Antibody variants against a Roadblock/LAMTOR2 domain protein

The target was a Roadblock/LAMTOR2 domain-containing protein from Actinomycetota.

Target sequence: MKQEVEAAFAEMLDISTDIDKAVLFGPAEVLASNMAEDARATAIAQAGELIRLGEARAAEMGAQPFSQLVVETPGGYVFLAREVISDGMAILATGKKGSRVGLVLYDLRTCMRDAREATNPKTPDDQETGEV

Starting antibody Fv, with its heavy chain (HC) and light chain (LC) each numbered sequentially: VH: QVQLVQSGAEVKKPGSSVKVSCKASGGTFSTSAIHWVRQAPGQGLEWMGIINLFWGATYYNQRFKGRVTITADESTSTAYMELSSLRSEDTAVYYCARDLEGAEFGSGRLVWGQGTLVTVSS VL: DIVMTQTPLSLSVTPGQPASISCRSSQSVQLSDGFTLLHWYLQKPGQSPQLLIYDVSNRASGVPDRFSGSGSGTDFTLKISRVEAEDVGVYYCMQSYSAPLTFGQGTKLEIK

Predicted structure:
């Protein structure tokens, strides 16, 4: 179960070569990461601050809920994406200079989708064909 | 230093609901998660669920599915756990807990409130 | 759910003697980066649980060095090199690797 979530995360890192570091977290725990513990703690705190700020800005615009954010710098990118459900997951990731932003966001979403399917498998009719 | 102060003991009838509060002081409330854990008399610890204050996500132990609701009020630094459809088996001490200051969210390094005894009897 | 199994469930120790408590998880509690999310808590009589050991072997702040933790895979051990009267209470292992967070049944330590 959690091993299957970690496999989805590892596949994301293999496919999405623009991603440098990432942490996938659920409502209660870290689900997968390629960061050391101290770097993860910092990244999680930063993700929380970005989500709160994003929610506030989205509410002011009448455009809620907040779901994703990109910070572009000359040195690279910070990506944040989350599921907008009550037990939603989130990913914070760093990207290299020249990251293909749309592709990275798609890869983050695919990782979260695959992770959710791994923790809640259903009949073939209910399951996406994202494996293999 | 983080401190958690819970509401006082309660006596409830079967079929009713209880709402326990947990007020946090010290540390940063909005960059934390609040867990709820209960302990029936003479029994071990049972995790009930969590609210993640980073983005408001919740997760409940399926054992309590449909009966437990965890909420938080950031303006008062207070989390709440409501348990509905009470049974005599729900008699327990209910604890809130949160991450130790400086510890990573989800690390399992928790500081606990003093506990709230909820007694369910006819 | 990950089942945590402690042995023994009760332990009576002469002051000054060692104590050892075993915890087994039904599956690995190790993240892919190597951290093992297995912790030990002590609940003294009439008190809330308090953290003793985190990540298998790290002592929490203020915990005496007579407490040590070890283990790997699914098998973990808490040791007290010389039991003192203040060590009385119930010891729980707990995993934070996967929700729901789960505890062992507890080991009650008494002084004889």
């Amino acid at each position: 179960m959690k091993q299957e979530v970690e496999a989805a995360f590892a596949e994301m890192l293999d496919i999405s070569t623009d991603i440098d570091k990432a942490v996938l977290f659920g409502p209660a725990e870290v689900l997968a990461s390629n960061m050391a513990e101290d770097a993860r703690a910092t990244a999680i705190a930063q993700a929380g601050e970005l989500i709160r700020l994003g929610e506030a800005r989205a509410a002011e615009m009448g455009a809620q809920p907040f779901s994703q954010l990109v910070v572009e710098t000359p040195g690279g990118y910070v990506f944040l994406a989350r599921e907008v459900i009550s037990d939603g997951m989130a990913i914070l990731a760093t990207g290299k200079k020249g990251s293909r932003v749309g592709l990275v966001l798609y890869d983050l979403r695919t990782c979260m989708r695959d992770a959710r399917e791994a923790t809640n498998p259903k009949t073939p009719d209910d399951q996406e064909t994202g494996e293999v | 230093q983080v401190q958690l102060v819970q509401s006082g003991a309660e006596v409830k009838k079967p079929g009713s609901s209880v709402k326990v509060s947990c007020k946090a002081s010290g540390g940063t409330f909005s960059t934390s998660a609040i867990h709820w854990v209960r302990q029936a008399p003479g029994q071990g610890l049972e995790w009930m669920g969590i609210i993640n204050l980073f983005w408001g996500a919740t997760y409940y132990n399926q054992r309590f599915k449909g009966r437990v609701t965890i909420t938080a009020d950031e303006s008062t630094s207070t989390a709440y756990m409501e348990l509905s459809s009470l049974r005599s088996e729900d008699t327990a001490v209910y604890y809130c807990a949160r991450d130790l200051e400086g510890a990573e969210f989800g690390s399992g390094r928790l500081v606990w409130g003093q506990g709230t005894l909820v007694t369910v009897s006819s | 759910d990950i089942v945590m199994t402690q042995t023994p469930l009760s332990l009576s120790v002469t002051p000054g003697q060692p104590a050892s408590i075993s915890c087994r998880s039904s599956q690995s509690v190790q993240l892919s980066d190597g951290f093992t999310l297995l912790h030990w808590y002590l609940q003294k009589p009439g008190q809330s649980p308090q953290l003793l050991i985190y990540d298998v072997s790290n002592r929490a702040s203020g915990v005496p060095d007579r407490f040590s933790g070890s283990g790997s895979g699914t098998d973990f051990t808490l040791k007290i090199s010389r039991v003192e009267a203040e060590d009385v209470g119930v010891y729980y292992c707990m995993q934070s690797y996967s929700a729901p967070l789960t505890f062992g049944q507890g080991t009650k330590l008494e002084i004889k």

All structures and binding effects below are computed predictions that no experiment has tested.

In round 1, HC E104I + LC F35I + LC Y97L ranked far lower than the start. HC Glu104, in CDR-H3, had formed a salt bridge with target Arg40, while LC Phe35 in CDR-L1 and LC Tyr97 in CDR-L3 had rested against target Glu37 and Lys2, respectively. The variant could not be placed reliably on the target, and no single edit can take the blame.

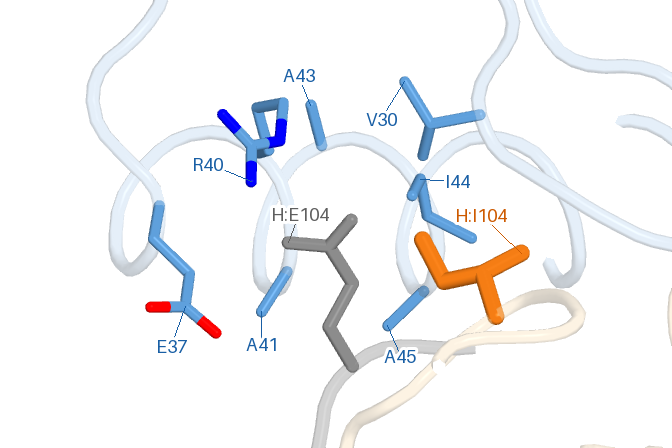
HC E104I overlaid on the earlier pose, with the old side chain gray, the new one orange, and target residues including Glu37, Arg40 and Ile44 blue. Only one of the repeated predictions is pictured each time, with dashes for its possible hydrogen bonds; the text counts only contacts that most of the models share.

Round 2 tried HC R109F, which was expected to hurt. This CDR-H3 arginine had only grazed target Glu37, yet the variant had no dependable pose. A positive charge near that acid may have been useful even without close contact.

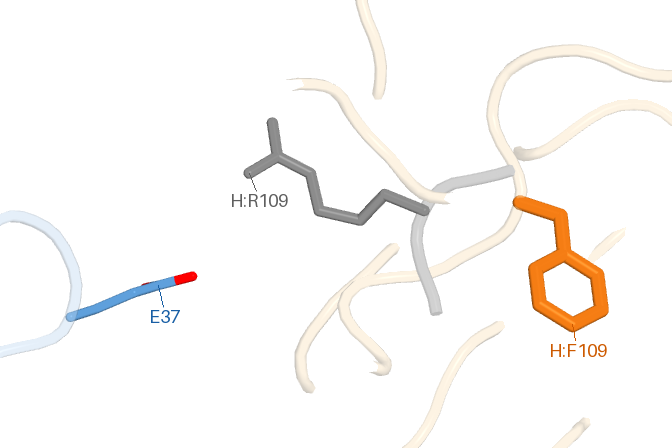
HC R109F overlaid on the earlier pose, near target Glu37.

LC L101Y, in round 3, was predicted to be beneficial and was carried forward. The CDR-L3 leucine had made no lasting contact, whereas tyrosine hydrogen-bonded to the backbone of target Ala28. Its longer reach and hydroxyl probably suited this target loop, where the backbone offers polar partners that leucine cannot use.

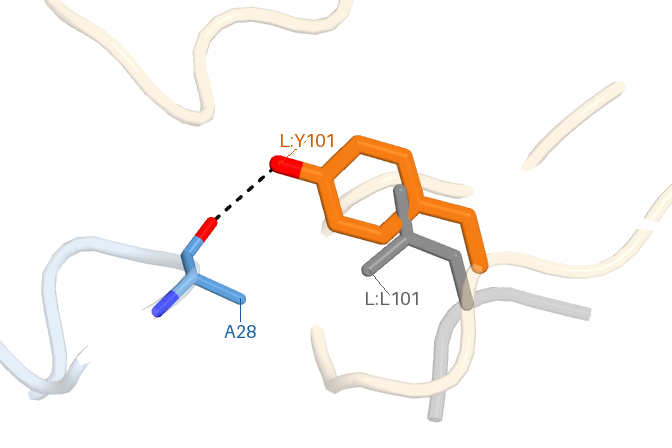
LC L101Y beside target Ala28.

Round 4 combined HC F105I + LC F35K and ranked higher, so both edits were kept. In CDR-H3, HC Ile105 retained the phenylalanine's packing against target Pro27, Ala28 and Ile44, though not Glu29. LC Lys35 added a salt bridge to Glu37 on a target helix, despite the like charge of target Arg40 nearby. Either charge pairing or a better fit around the loop could explain the gain.

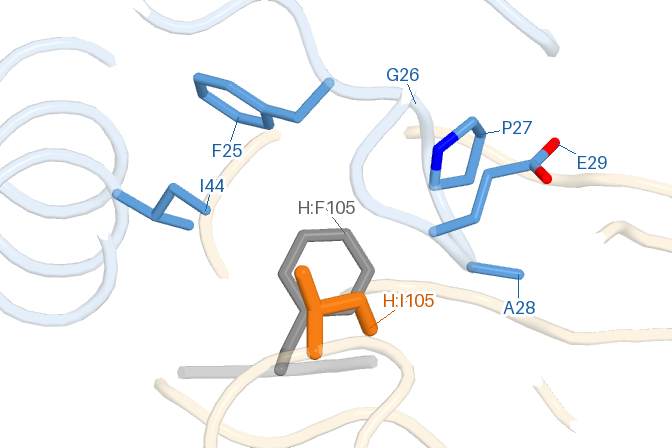
HC F105I among target Pro27, Ala28, Glu29 and Ile44.

In round 5, HC E104Y + LC Y97E was inferior by the score to the best design so far. HC Tyr104 reached target Val30 and Glu37 but had only a hydrogen bond to target Arg40 in place of the salt bridge. LC Glu97 paired with target Lys2 while approaching the like charge of target Glu6. That repulsion may have contributed, as may the lost hydrogen bond from HC Asn52 to the backbone of target Pro27.

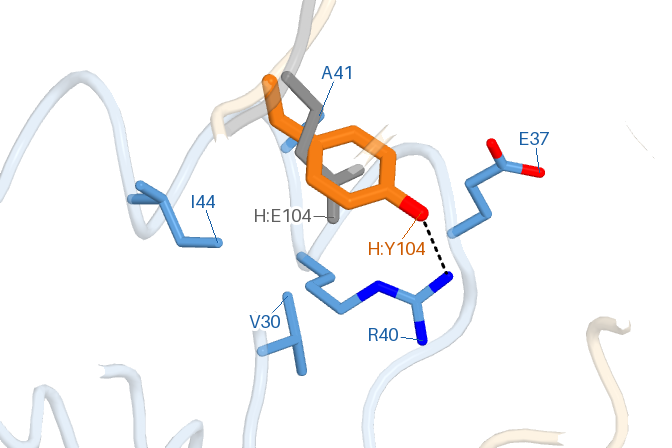
HC E104Y with target Val30, Glu37, Arg40 and Ala41.

Round 6, HC L53I in CDR-H2, was predicted to be neutral. Both residues hydrogen-bonded to target Arg52 through their own backbone, which plausibly made the branching of the side chain unimportant.

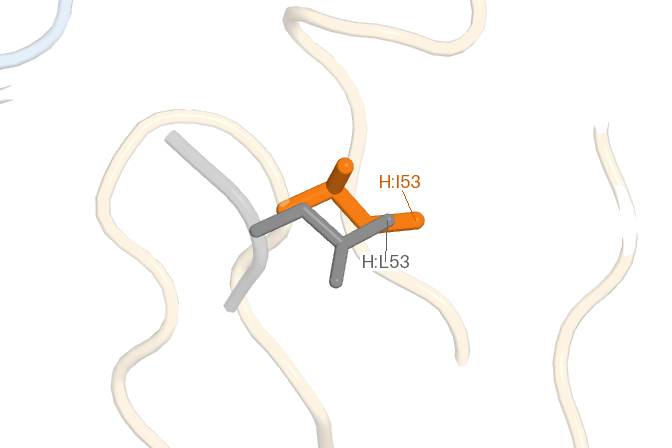
HC L53I, with no target residue near enough to draw.

HC A57R + LC K35N ranked lower in round 7. In CDR-H2, HC Arg57 kept the alanine's contact with target Pro27 and bonded to the backbone of target Glu83 and Ile85, but brought its charge close to target Arg82. LC Asn35 gave up the salt bridge to target Glu37. Poorer charge matching at either site may have outweighed the new bonds.

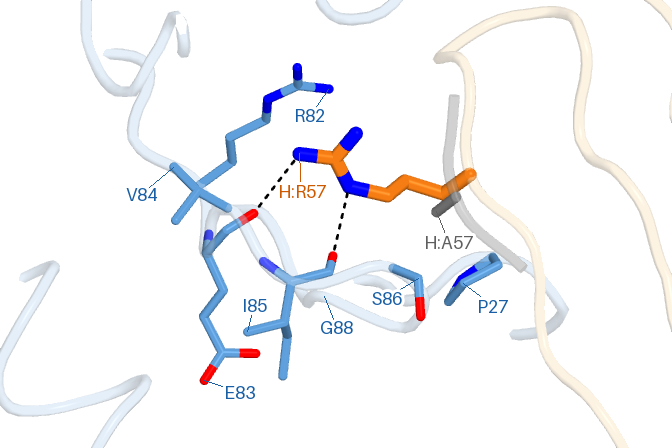
HC A57R near target Pro27, Arg82, Glu83 and Ile85.

Round 8 introduced LC Y97V + LC Y101S, predicted to be strongly deleterious. The two CDR-L3 tyrosines had lain against target Lys2 and Ala28, and without them no trustworthy pose emerged. Shorter side chains probably could not span the same gaps, although the two edits were not separated.

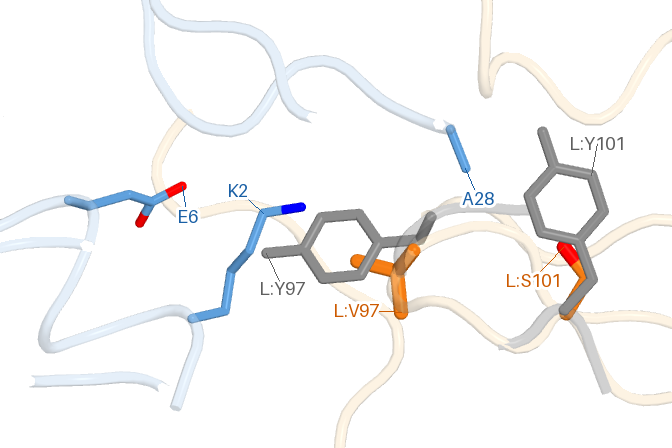
LC Y97V + LC Y101S with target Lys2, Glu6 and Ala28.

In round 9, HC E104I + LC Y97L + LC S98E was expected to hurt. HC Ile104 still touched target Ala41 but could not pair with target Arg40. LC Leu97 preserved the contacts with target Lys2, and LC Glu98, like the serine before it, only skimmed the surface. Elsewhere, HC Trp55 lost contact with target Pro27 and Arg82, and HC Ile105 with target Ile44, so the cost may have been indirect.

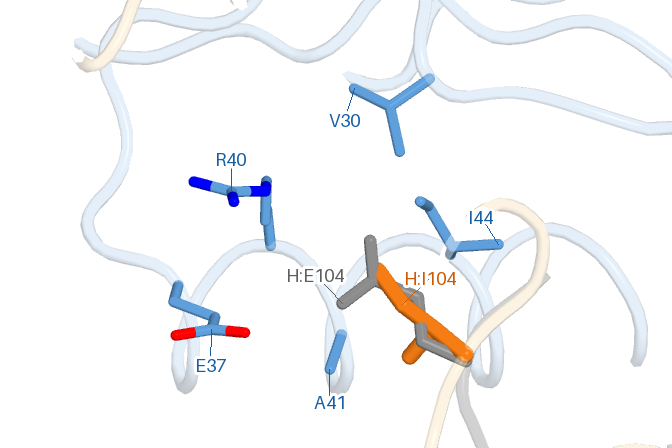
HC E104I beside target Arg40, Ala41 and Ile44.

Round 10 tested HC W55Y, which was superior by the score and joined the best design so far. At this CDR-H2 position, tyrosine covered target Phe25, Gly26, Pro27 and Ile51 just as tryptophan had. A backbone hydrogen bond to target Arg82 gave way to a bond with the backbone of target Gly88. The smaller ring may have fitted this largely nonpolar patch more comfortably while finding a partner for its hydroxyl.

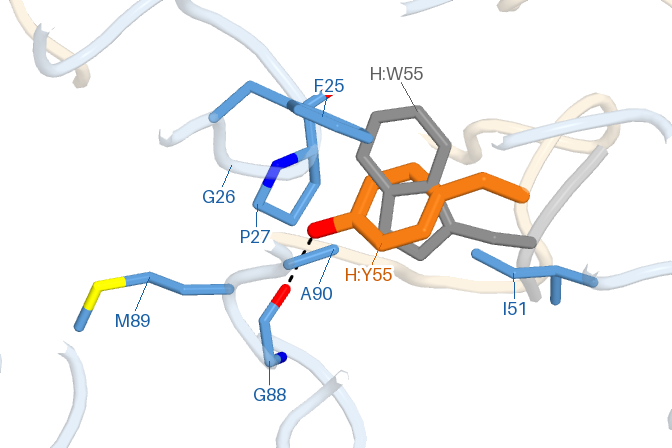
HC W55Y among target Phe25, Pro27, Ile51 and Gly88.

HC G56L, in round 11, left the ranking about level and was not kept. The CDR-H2 glycine had scarcely reached target Arg82, and leucine instead leaned on Glu55 in a target helix. This added contact alone brought no clear predicted benefit.

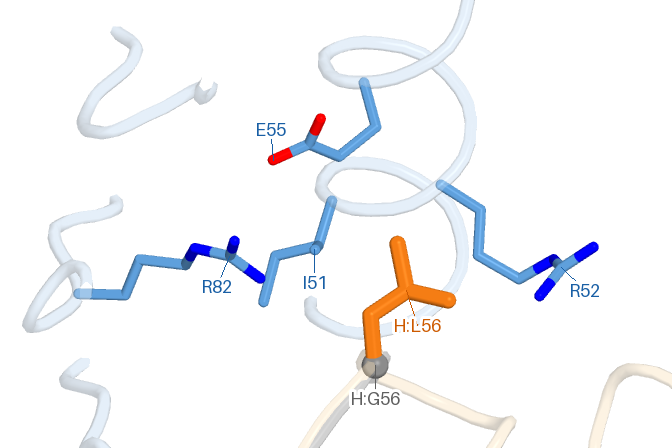
HC G56L near target Arg52, Glu55 and Arg82.

Round 12 made the edit HC T58L, predicted to be neutral. This CDR-H2 position met target Ser86 through a hydrogen bond between the two backbones. Leucine preserved it, which likely explains the tolerance.

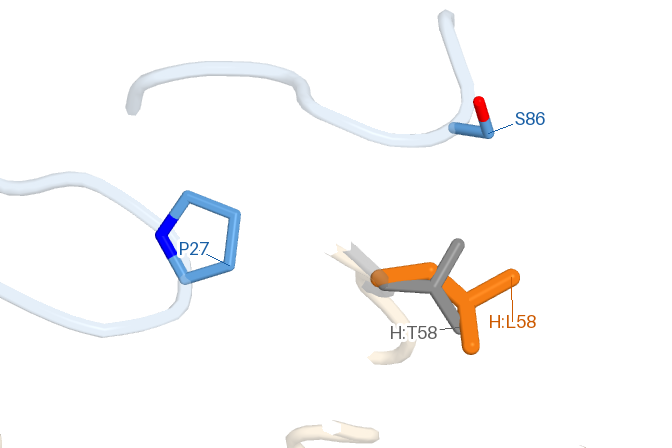
HC T58L with target Pro27 and Ser86.

In round 13, HC E104L was about equal by the score and was set aside. Leucine kept contact with target Ala41 but lost target Val30, Ile44 and the salt bridge to Arg40. It also removed a negative charge near target Glu37, while HC Tyr55 gained bonds to the backbone of target Met89 and Ala90. These changes may have cancelled out, leaving the salt bridge dispensable.

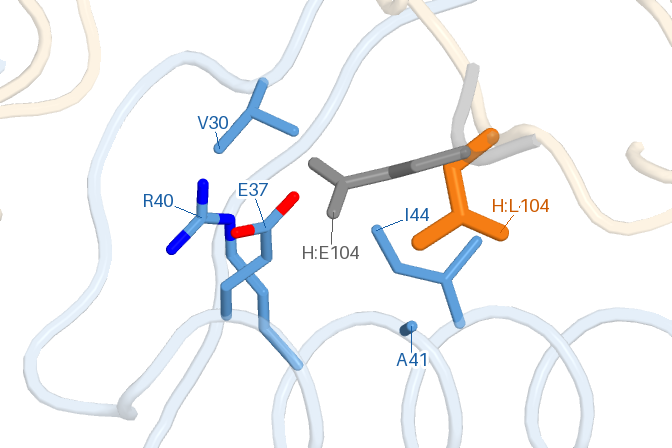
HC E104L among target Glu37, Arg40, Ala41 and Ile44.

Round 14 brought together HC G56L + HC E104I + LC D33G, which ranked higher, and all three were carried forward. HC Leu56 lay against target Arg52 and Glu55, HC Ile104 made no persistent contact, and LC Gly33 in CDR-L1 only brushed the target. Both replaced acids had formed salt bridges with target Arg40. The CDR-H2 rings also shifted along the target helix, with HC Phe54 trading target Ile44 for Glu49, and HC Tyr55 trading target Ile51 for Ile44 and Gly48. This repacking may have repaid the lost charge pairs. Since HC G56L alone had been neutral, the gain appeared to need at least one of the other edits.

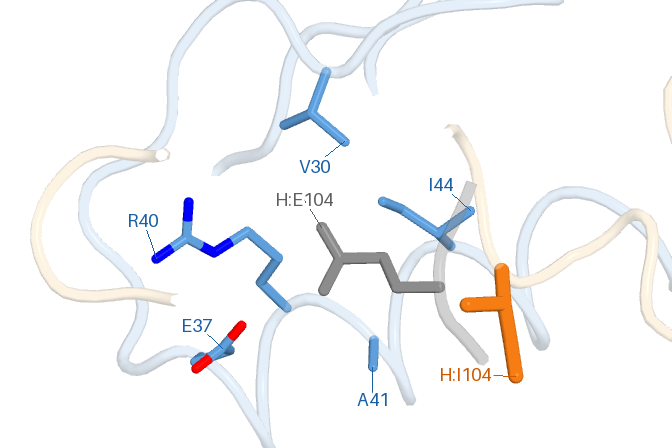
HC E104I shown with target Val30, Glu37, Arg40 and Ile44.

LC K35S, in round 15, was expected neither to help nor to hurt, and lysine stayed. By now LC Lys35 touched target Glu37 and bonded to it through its own backbone, without a salt bridge. Serine kept that bond and added one from its hydroxyl, apparently a fair exchange for the packing.

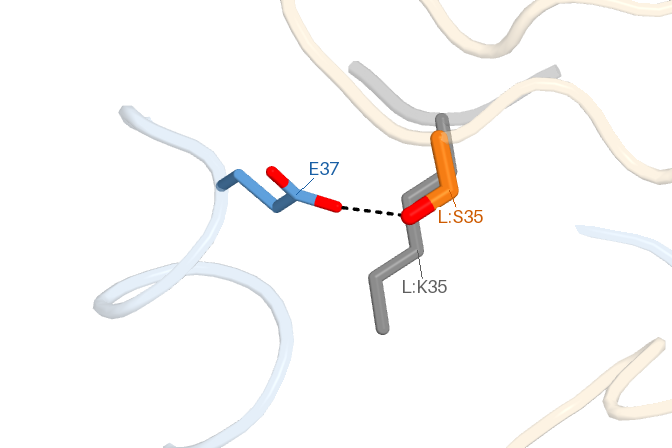
LC K35S beside target Glu37.

Round 16 tried HC I50N, which ranked far lower. The CDR-H2 isoleucine had only lightly touched target Pro27 and Ala28, so direct contacts do not explain why the variant lacked a reliable pose. A nonpolar side chain here may have supported the neighboring binding loops.

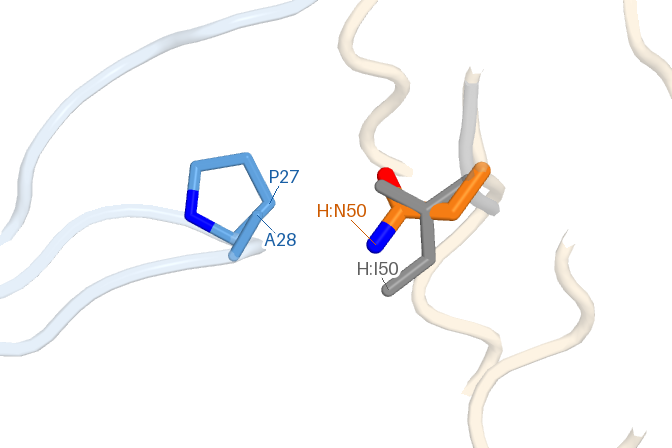
HC I50N overlaid on the earlier pose, near target Pro27 and Ala28.

In round 17, HC Y55K was predicted to be highly deleterious. Lysine retained the contacts with target Phe25 and Arg82 and bonded to the backbone of target Gly88, but lost the ring's packing against target Ile44 and Gly48. HC Phe54 and HC Leu56 also lost helix contacts. A flexible, charged side chain was probably a poor substitute for a ring on this nonpolar surface, even with a hydrogen bond available.

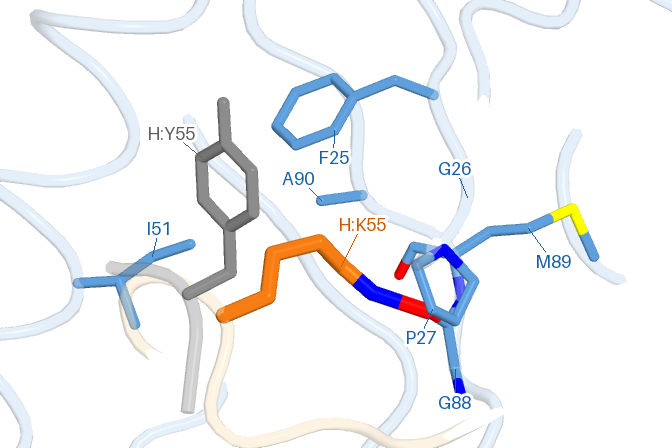
HC Y55K among target Phe25, Pro27, Ile51 and Gly88.

The best design overall came from round 14 and ranked far higher than the start, with a confidently predicted interface. It carried HC W55Y + HC G56L + HC E104I + HC F105I + LC D33G + LC F35K + LC L101Y.

Final sequence: VH: QVQLVQSGAEVKKPGSSVKVSCKASGGTFSTSAIHWVRQAPGQGLEWMGIINLFYLATYYNQRFKGRVTITADESTSTAYMELSSLRSEDTAVYYCARDLEGAIIGSGRLVWGQGTLVTVSS VL: DIVMTQTPLSLSVTPGQPASISCRSSQSVQLSGGKTLLHWYLQKPGQSPQLLIYDVSNRASGVPDRFSGSGSGTDFTLKISRVEAEDVGVYYCMQSYSAPYTFGQGTKLEIK

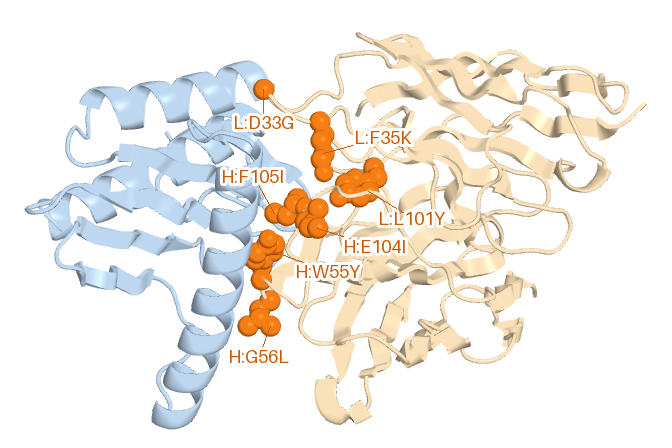
The final complex, with the target pale blue, the binder pale orange, and side chains that differ from the start as orange spheres.

Taken together, the predictions favored a binder whose CDR-H2 covered target Phe25 and the helix from Ile44 to Glu55, using rings at HC 54 and 55 with leucine alongside at HC 56. At HC 55, tyrosine was preferred to tryptophan and greatly preferred to lysine. The target loop at Pro27 and Ala28 was best met by hydrogen bonds to its backbone, from HC Asn52 and LC Tyr101, and by nonpolar packing from HC Ile105. Every variant that replaced LC Tyr97, beside target Lys2, ranked lower, although that position was never edited alone.

The predictions tolerated the single swaps that preserved backbone bonds at HC 53, HC 58 and LC 35, and they did not require salt bridges to target Arg40. They argued against asparagine in place of HC Ile50, phenylalanine in place of HC Arg109, and shrinking both CDR-L3 tyrosines together. With less certainty, because other edits came along, they also disfavored a positive charge at HC 57 near target Arg82 and a negative one at LC 97 near target Glu6.